# A minibinder on a recombinase surface

The surface this binder covers is mostly helical, with exposed aromatic and aliphatic side chains bordered by charged ones. It belongs to a resolvase/invertase-type recombinase catalytic domain-containing protein, and the binder is a 92-residue minibinder. All structures and effects here are computed predictions, and binding has not been measured.

Target sequence: MVIAGTKNRVAFYCRVNHRDRDYTQYLDAVMRRLEEEYGKQEWDLQIFFEEASGADPDRKEFNRLKVEIASRKIDVVVTMKAATIARDWRQFIEFMLVCSKKNVKVVCTDRIEDAQSIFERIQQFAENYFEGSGNTCR

Starting binder: NFLVFNEEDPDDFDNFEKSAEKIRKLFGLDKFDYKKLSTSPEDKKIVFDYLFKQYKKVKKEVKSKKELKELKKMYELMKLLLLLYFLKKAKQ

Computed backbone of the complex, before any changes:
Amino acid sequence: MVIAGTKNRVAFYCRVNHRDRDYTQYLDAVMRRLEEEYGKQEWDLQIFFEEASGADPDRKEFNRLKVEIASRKIDVVVTMKAATIARDWRQFIEFMLVCSKKNVKVVCTDRIEDAQSIFERIQQFAENYFEGSGNTCR
Amino acid sequence: NFLVFNEEDPDDFDNFEKSAEKIRKLFGLDKFDYKKLSTSPEDKKIVFDYLFKQYKKVKKEVKSKKELKELKKMYELMKLLLLLYFLKKAKQ
Repeated sequence: MVIAGTKNRVAFYCRVNHRDRDYTQYLDAVMRRLEEEYGKQEWDLQIFFEEASGADPDRKEFNRLKVEIASRKIDVVVTMKAATIARDWRQFIEFMLVCSKKNVKVVCTDRIEDAQSIFERIQQFAENYFEGSGNTCR
Repeated sequence: NFLVFNEEDPDDFDNFEKSAEKIRKLFGLDKFDYKKLSTSPEDKKIVFDYLFKQYKKVKKEVKSKKELKELKKMYELMKLLLLLYFLKKAKQ
């Protein structure tokens, strides 16, 4: 059980490439993932749902989510996969960086290695890459 | 396709790493001894200004609008990686 002071505002970002418009089929997985990470509590859940390409920088709901994060209205972002955030490494890194600066946690329901873990690998890669490491991953 | 993120590909992160290595070489960022750099605004400015200068140099040799768009994406990615590097270094 986790005592959460104000960490209850959740953004569920759901992006599909096809007209599978029913995000409600994913809500059980979202709630289970939140319980696994933070324990049982009452959530203030907002839905950000759109049909869009993950490479499109002008995604309407994604941009609305970024505004809410910048305004410090979000504590946790939940997605199905890390690639749901973006199919573009630059957009993914920018989003994760903003979340990190705003103390917003990002969790994924469908992968063992979630978005936060991938972001941490990129940060470690940057350090090793610029300073030169014998442990560079292939 | 270095900018495409496919988490379902077991080699996806390796492809990202290889692409980032090519971009760093393209912009000549291997000239610096990063271990000796501080996180001061002055040291960061030296590296970021050099990156911009190299981007402009490579940009002059690009002839198509498509190649220019891709070059700008490479430049923006490298700026992000440098930012991440300095942010992590400052937390030490």

Mutations always refer to the binder. Each trial is made from the best design so far and compared with it.

## 1. R24I

Binder R24, in helix 1, touches target Y129 and F130 and shares a backbone hydrogen bond with Y129. What does isoleucine do here?

The predicted effect is positive, and R24I is kept. I24 lies against target F125, Y129 and F130, although a few contacts elsewhere disappear. A branched hydrocarbon probably suits this aromatic patch better than a charged chain.

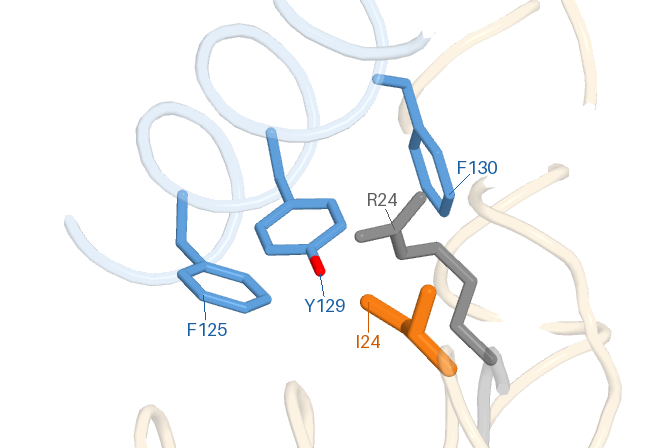
R24I, with the old side chain gray, the new one orange, and target F125, Y129 and F130 blue. Dashes in these pictures mark polar contacts in a single prediction; a bond that most other predictions lack is treated as absent in the text.

## 2. P10K

Binder P10 sits in a loop with no lasting target contact. Does lysine matter there?

The predicted effect is neutral, so proline stays. Lysine finds no steady partner either.

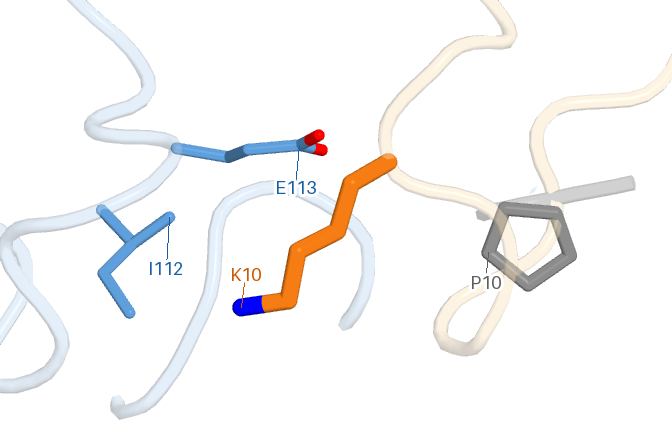
P10K near target I112 and E113, with the old binder overlaid on the new pose.

## 3. K73Q

Binder K73, in helix 3, rests against target R90, another positive charge. What follows from an uncharged glutamine?

The prediction hardly moves, and K73 remains. Q73 only grazes R90, so lost packing may offset the relief from repulsion.

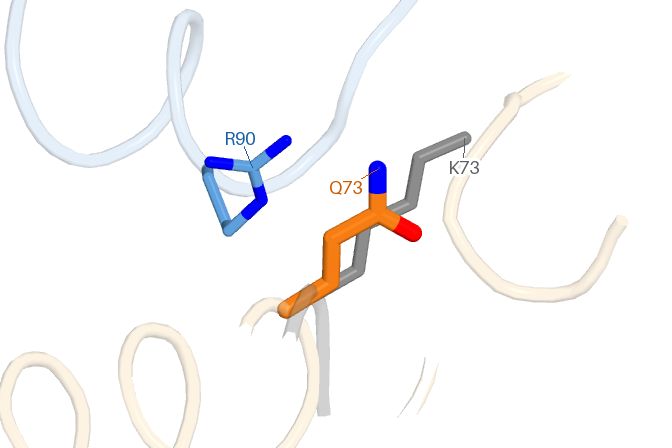
K73Q beside target R90.

## 4. F13L

Binder F13, in helix 1, now only brushes target W89 and I118. How does leucine fare?

F13L has a positive predicted effect and is carried forward. L13 settles against target W89, R121 and I122. Binder V4 gains a backbone hydrogen bond to W89, and binder E8 a salt bridge to target K81. The smaller side chain may help the neighboring loop seat itself.

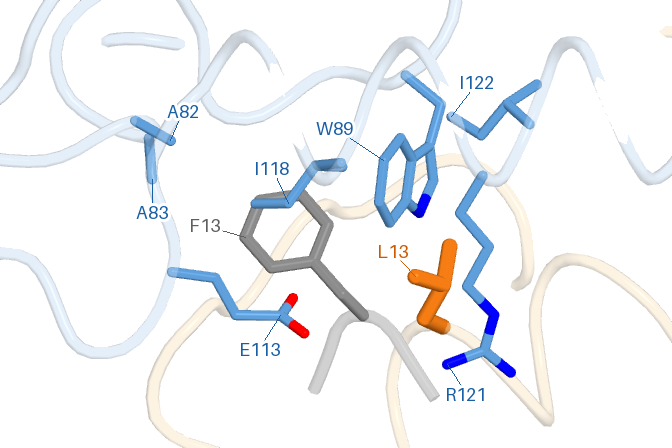
F13L among target W89, I118, R121 and I122.

## 5. D14E

Binder D14, in helix 1, forms a salt bridge with target R121. What if the acid is longer?

With a neutral predicted effect, D14 stays. E14 scarcely reaches R121, suggesting that this bridge contributes little.

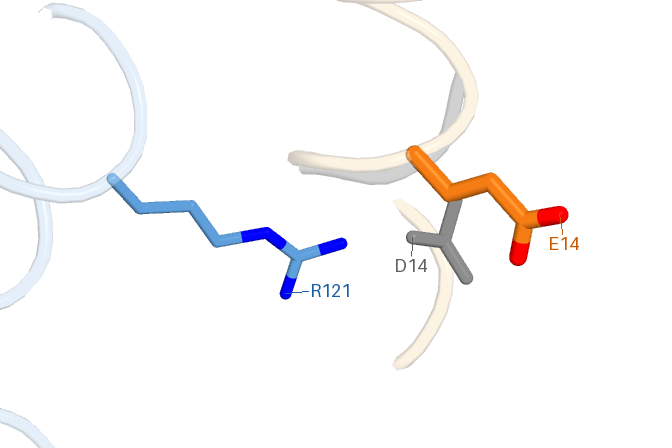
D14E beside target R121.

## 6. Y34F/K73E

Binder loop residue Y34 touches target F130, and binder K73 touches target R90. What comes of removing a hydroxyl and reversing a charge?

The predicted effect is negligible, and neither mutation is kept. F34 still meets F130, while E73 forms no steady contact despite having the opposite charge to R90.

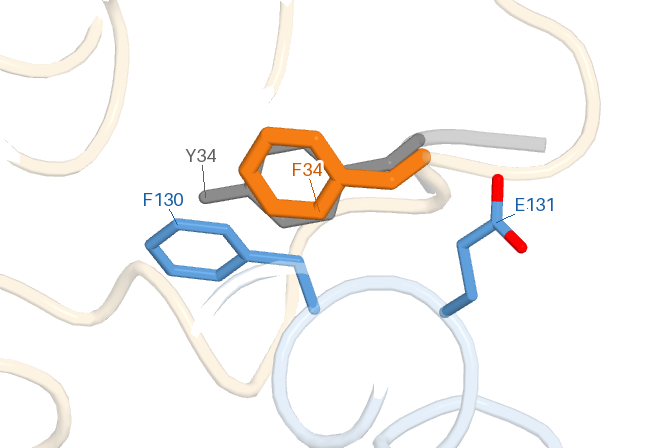
Y34F near target F130 and E131.

## 7. E7M/E21R

Binder loop residue E7 lies on target K81, A82 and A83, hydrogen bonding to both alanine backbones. Binder E21, in helix 1, hydrogen bonds to target Y129. How do methionine and arginine compare?

Their joint predicted effect is neutral, so both glutamates remain. M7 moves to target E113 and I118, and R21 lies along target F125 and Y129. New packing may balance the lost hydrogen bonds.

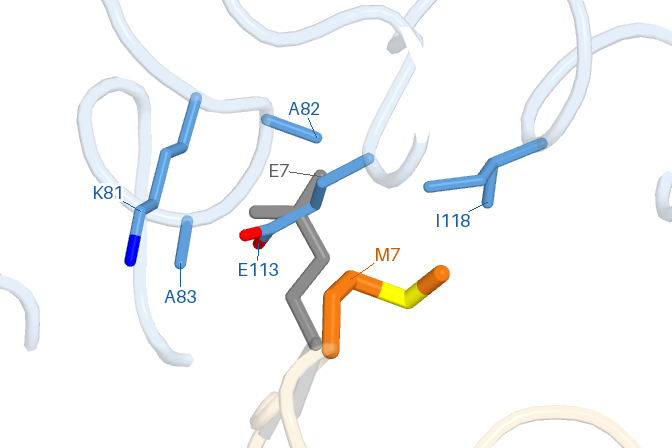
E7M with target K81, A82, A83, E113 and I118.

## 8. L3M/L13F

Binder loop residue L3 pairs backbones with target W89 and touches target R90, while binder L13 contacts target W89, R121 and I122. What happens with methionine at 3 and phenylalanine back at 13?

The predicted effect is neutral, and both leucines stay. M3 has no steady contact, and F13 retains R121 and I122 but not W89. The contacts do not explain why this costs nothing, and leucine's advantage in trial 4 may depend on context.

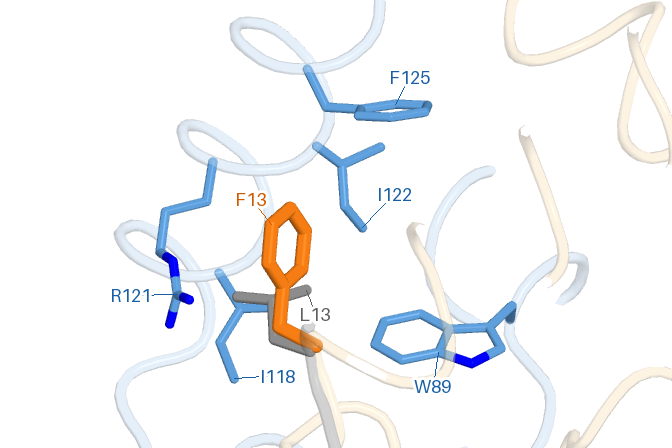
L13F among target W89, R121, I122 and F125.

## 9. D30E/E76S

Binder loop residue D30 skims target Y129 and R138, and binder E76, in helix 3, skims target R90. Does replacing them matter?

The prediction is essentially unchanged, and the pair is dropped. E30 remains marginal, and S76 hydrogen bonds to R90 without evident benefit.

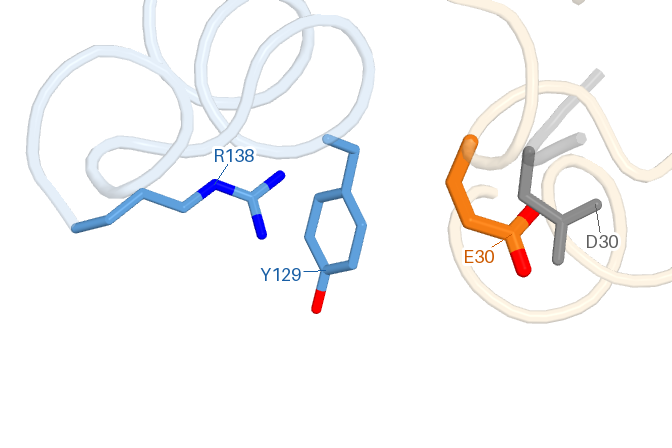
D30E near target Y129 and R138.

## 10. E7G/L83E

Binder E7 holds target K81, A82 and A83, whereas binder L83, in helix 3, hardly reaches target L97. What do glycine and glutamate bring?

Together they have a positive predicted effect, and both are kept. E83 rests on target L97 and forms a salt bridge with target K101. G7 gives up most of its contacts, but binder E8 gains a backbone hydrogen bond to target E113. The new charge pair or a more flexible loop could be responsible, as neither mutation is tested alone.

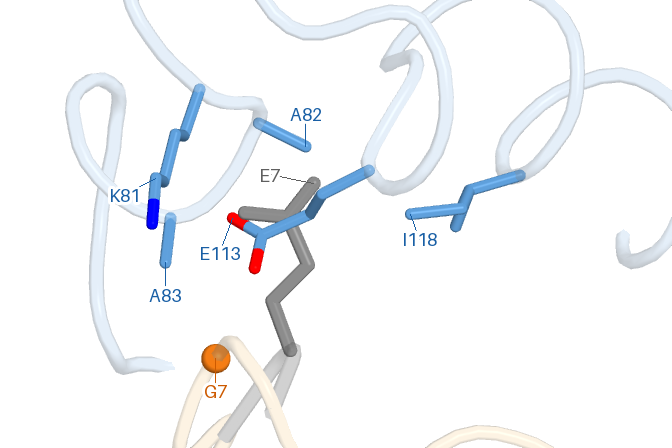
E7G with target K81, A82, A83 and E113.

## 11. Y34F

Binder Y34 still leans on target F130. What does removing its hydroxyl do alone?

The predicted effect is neutral, leaving Y34 in place. F34 makes the same contact, so the ring appears sufficient.

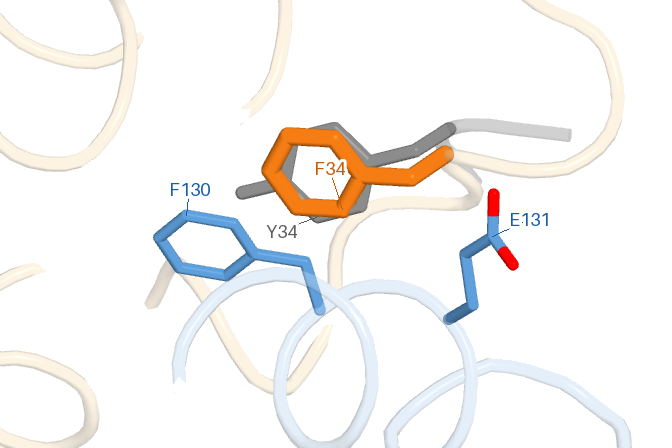
Y34F beside target F130 and E131.

## 12. L13Y/L84W

Binder L13 touches target W89, I118, R121 and I122. Binder L84, in helix 3, sits against target L97, F119, I122 and Q123. How do two large aromatics fare?

The predicted effect is strongly negative, and both are rejected. Y13 hydrogen bonds to the R121 backbone but loses W89 and I118. W84 adds target I93, while binder L3 and E8 lose contacts. Extra bulk may disturb how the binder sits, though either mutation could be to blame.

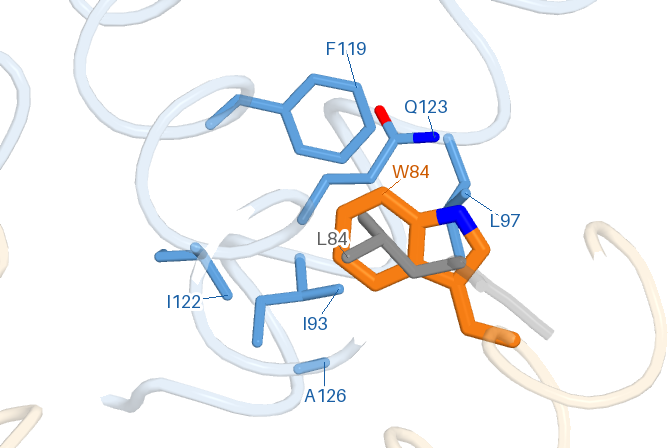
L84W among target I93, L97, F119, I122 and Q123.

## 13. K25E/Y85N

Binder K25, in helix 1, has no steady partner. Binder Y85, in helix 3, covers target E127, F130 and E131, hydrogen bonding to the last. What follows from glutamate and asparagine?

The pair is neutral in predicted effect and is not kept. E25 stays off the target, while N85 preserves the F130 contact and the E131 hydrogen bond, which may be enough.

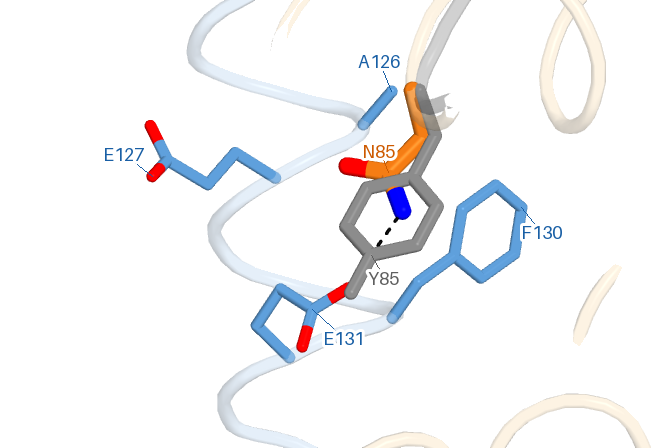
Y85N with target E127, F130 and E131.

## 14. L3I/L84M

Binder L3 meets target W89 and R90, and binder L84 faces the patch around target F119. Do other hydrophobic residues of similar size behave differently?

No appreciable effect is predicted, so the leucines remain. I3 reproduces the old contacts, and M84 adds target I93. Both positions seem to tolerate conservative changes.

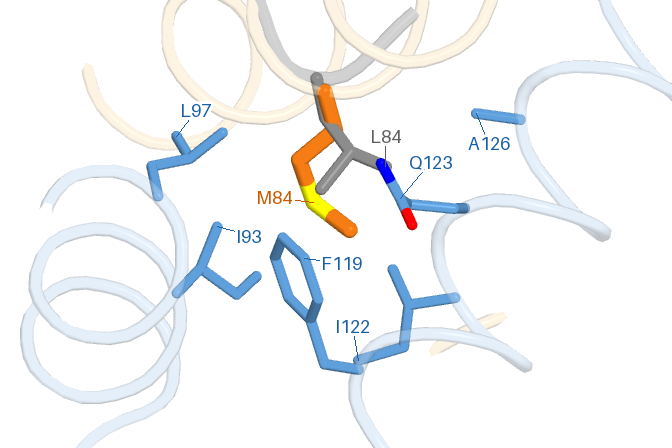
L84M among target I93, L97, F119, I122 and Q123.

## 15. L84A/L87F

Binder L84 contacts target L97, F119, I122 and Q123. One turn along, binder L87 grazes target L97, S100 and K101. What if the first shrinks and the second grows?

The predicted effect is positive, and both mutations join the best design so far. A84 keeps F119 and makes a backbone hydrogen bond with Q123, F87 lies against S100 and K101, and binder L80 regains target I93. Redistributing bulk may seat helix 3 better, but the credit belongs to the pair.

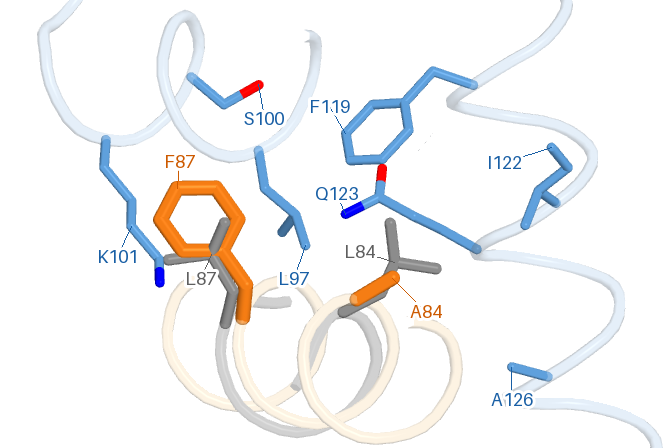
L84A/L87F with target L97, S100, K101, F119 and Q123.

## 16. E76D/F87M

Binder E76 now forms a salt bridge with target R90, and binder F87 touches target S100 and K101. What do a shorter acid and a flexible methionine change?

The predicted effect is neutral, and neither is adopted. D76 retains the bridge, and M87 also reaches target L97 and F119. Position 87 apparently does not require a ring.

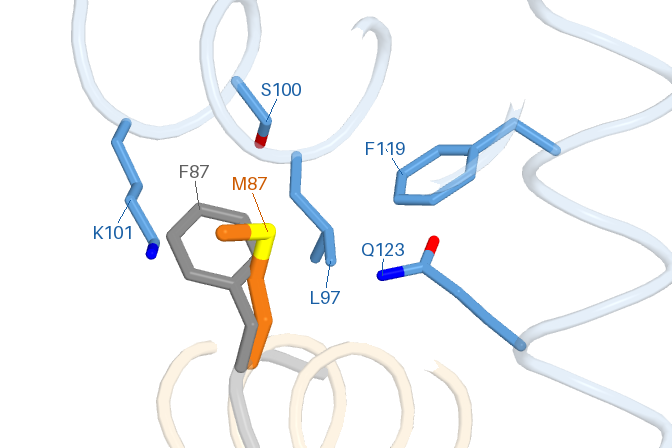
F87M with target L97, S100, K101 and F119.

## 17. L81F

Binder L81, in helix 3, rests on target A126 and F130. How does phenylalanine compare?

The prediction stays level, so leucine is retained. F81 adds target I122 and F125, but binder A20 loses F125, which may amount to an even trade.

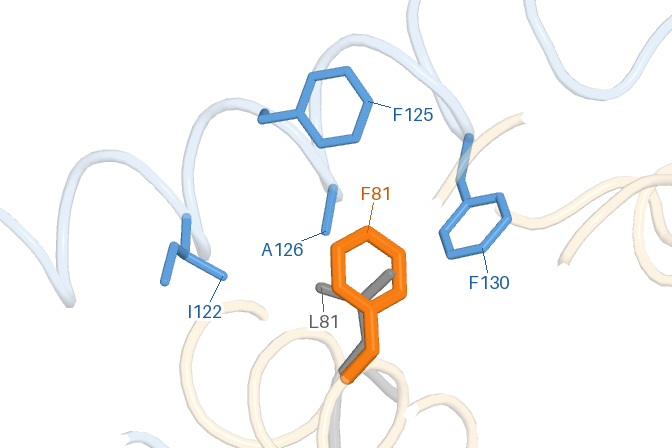
L81F among target I122, F125, A126 and F130.

## 18. K88H

Binder K88, in helix 3, runs along target Q123, Q124 and E127. What does histidine do?

Its predicted effect is neutral, and K88 stays. H88 gains a hydrogen bond to E127 and loses Q124, changes that plausibly cancel.

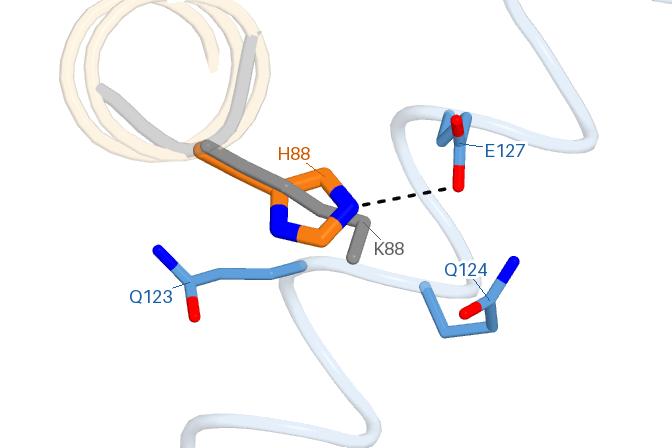
K88H beside target Q123, Q124 and E127.

## 19. E76H

Binder E76 pairs its charge with target R90. What happens when histidine replaces it?

The predicted effect is negligible, and E76 remains. H76 lies against R90 and hydrogen bonds to it, so the salt bridge seems replaceable.

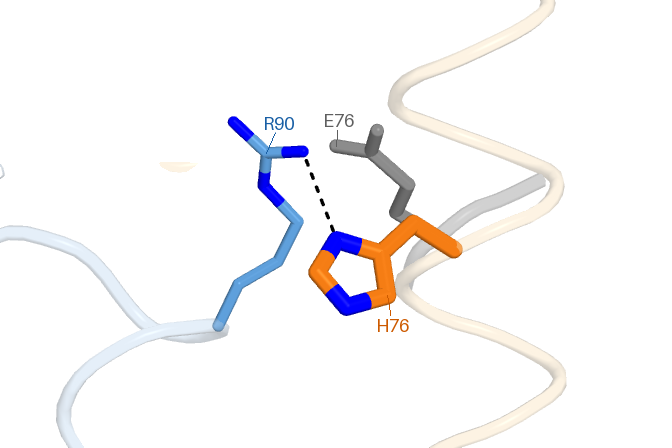
E76H beside target R90.

## What this target wants from a binder

The best design overall comes from trial 15 and carries E7G/F13L/R24I/L83E/L84A/L87F. It ranks far above the start, and its interface is predicted with confidence.

Final binder: NFLVFNGEDPDDLDNFEKSAEKIIKLFGLDKFDYKKLSTSPEDKKIVFDYLFKQYKKVKKEVKSKKELKELKKMYELMKLLLEAYFFKKAKQ

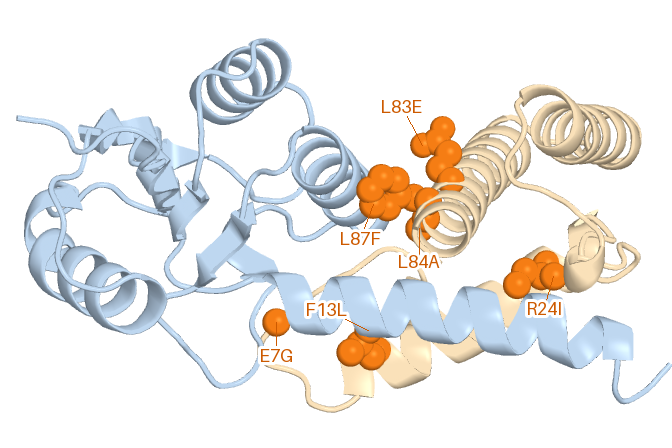
The final complex, with the target pale blue, the binder pale orange, and side chains that differ from the start as orange spheres.

The predictions favor hydrophobic coverage of the target's exposed rings. Binder F5, L13 and F16 surround target W89, while binder positions 3 to 5 make backbone hydrogen bonds with target R87 and W89. Isoleucine is favored over arginine at binder position 24, facing target Y129 and F130, and binder Y34, L81, L82 and Y85 also cover F130. Binder L80 lies over target I93. The roles of binder V4, F5, F16, L80 and L82 rest on modelled contacts alone, since none is mutated.

Along helix 3, the predictions favor a small residue at 84 combined with phenylalanine or methionine at 87. They also favor glutamate at 83, facing target K101, combined with glycine at loop position 7.

The combination to avoid is tyrosine at 13 with tryptophan at 84. The polar changes tried at binder positions 14, 73, 76 and 88 bring no predicted gain, and added contacts alone do not reliably improve a design.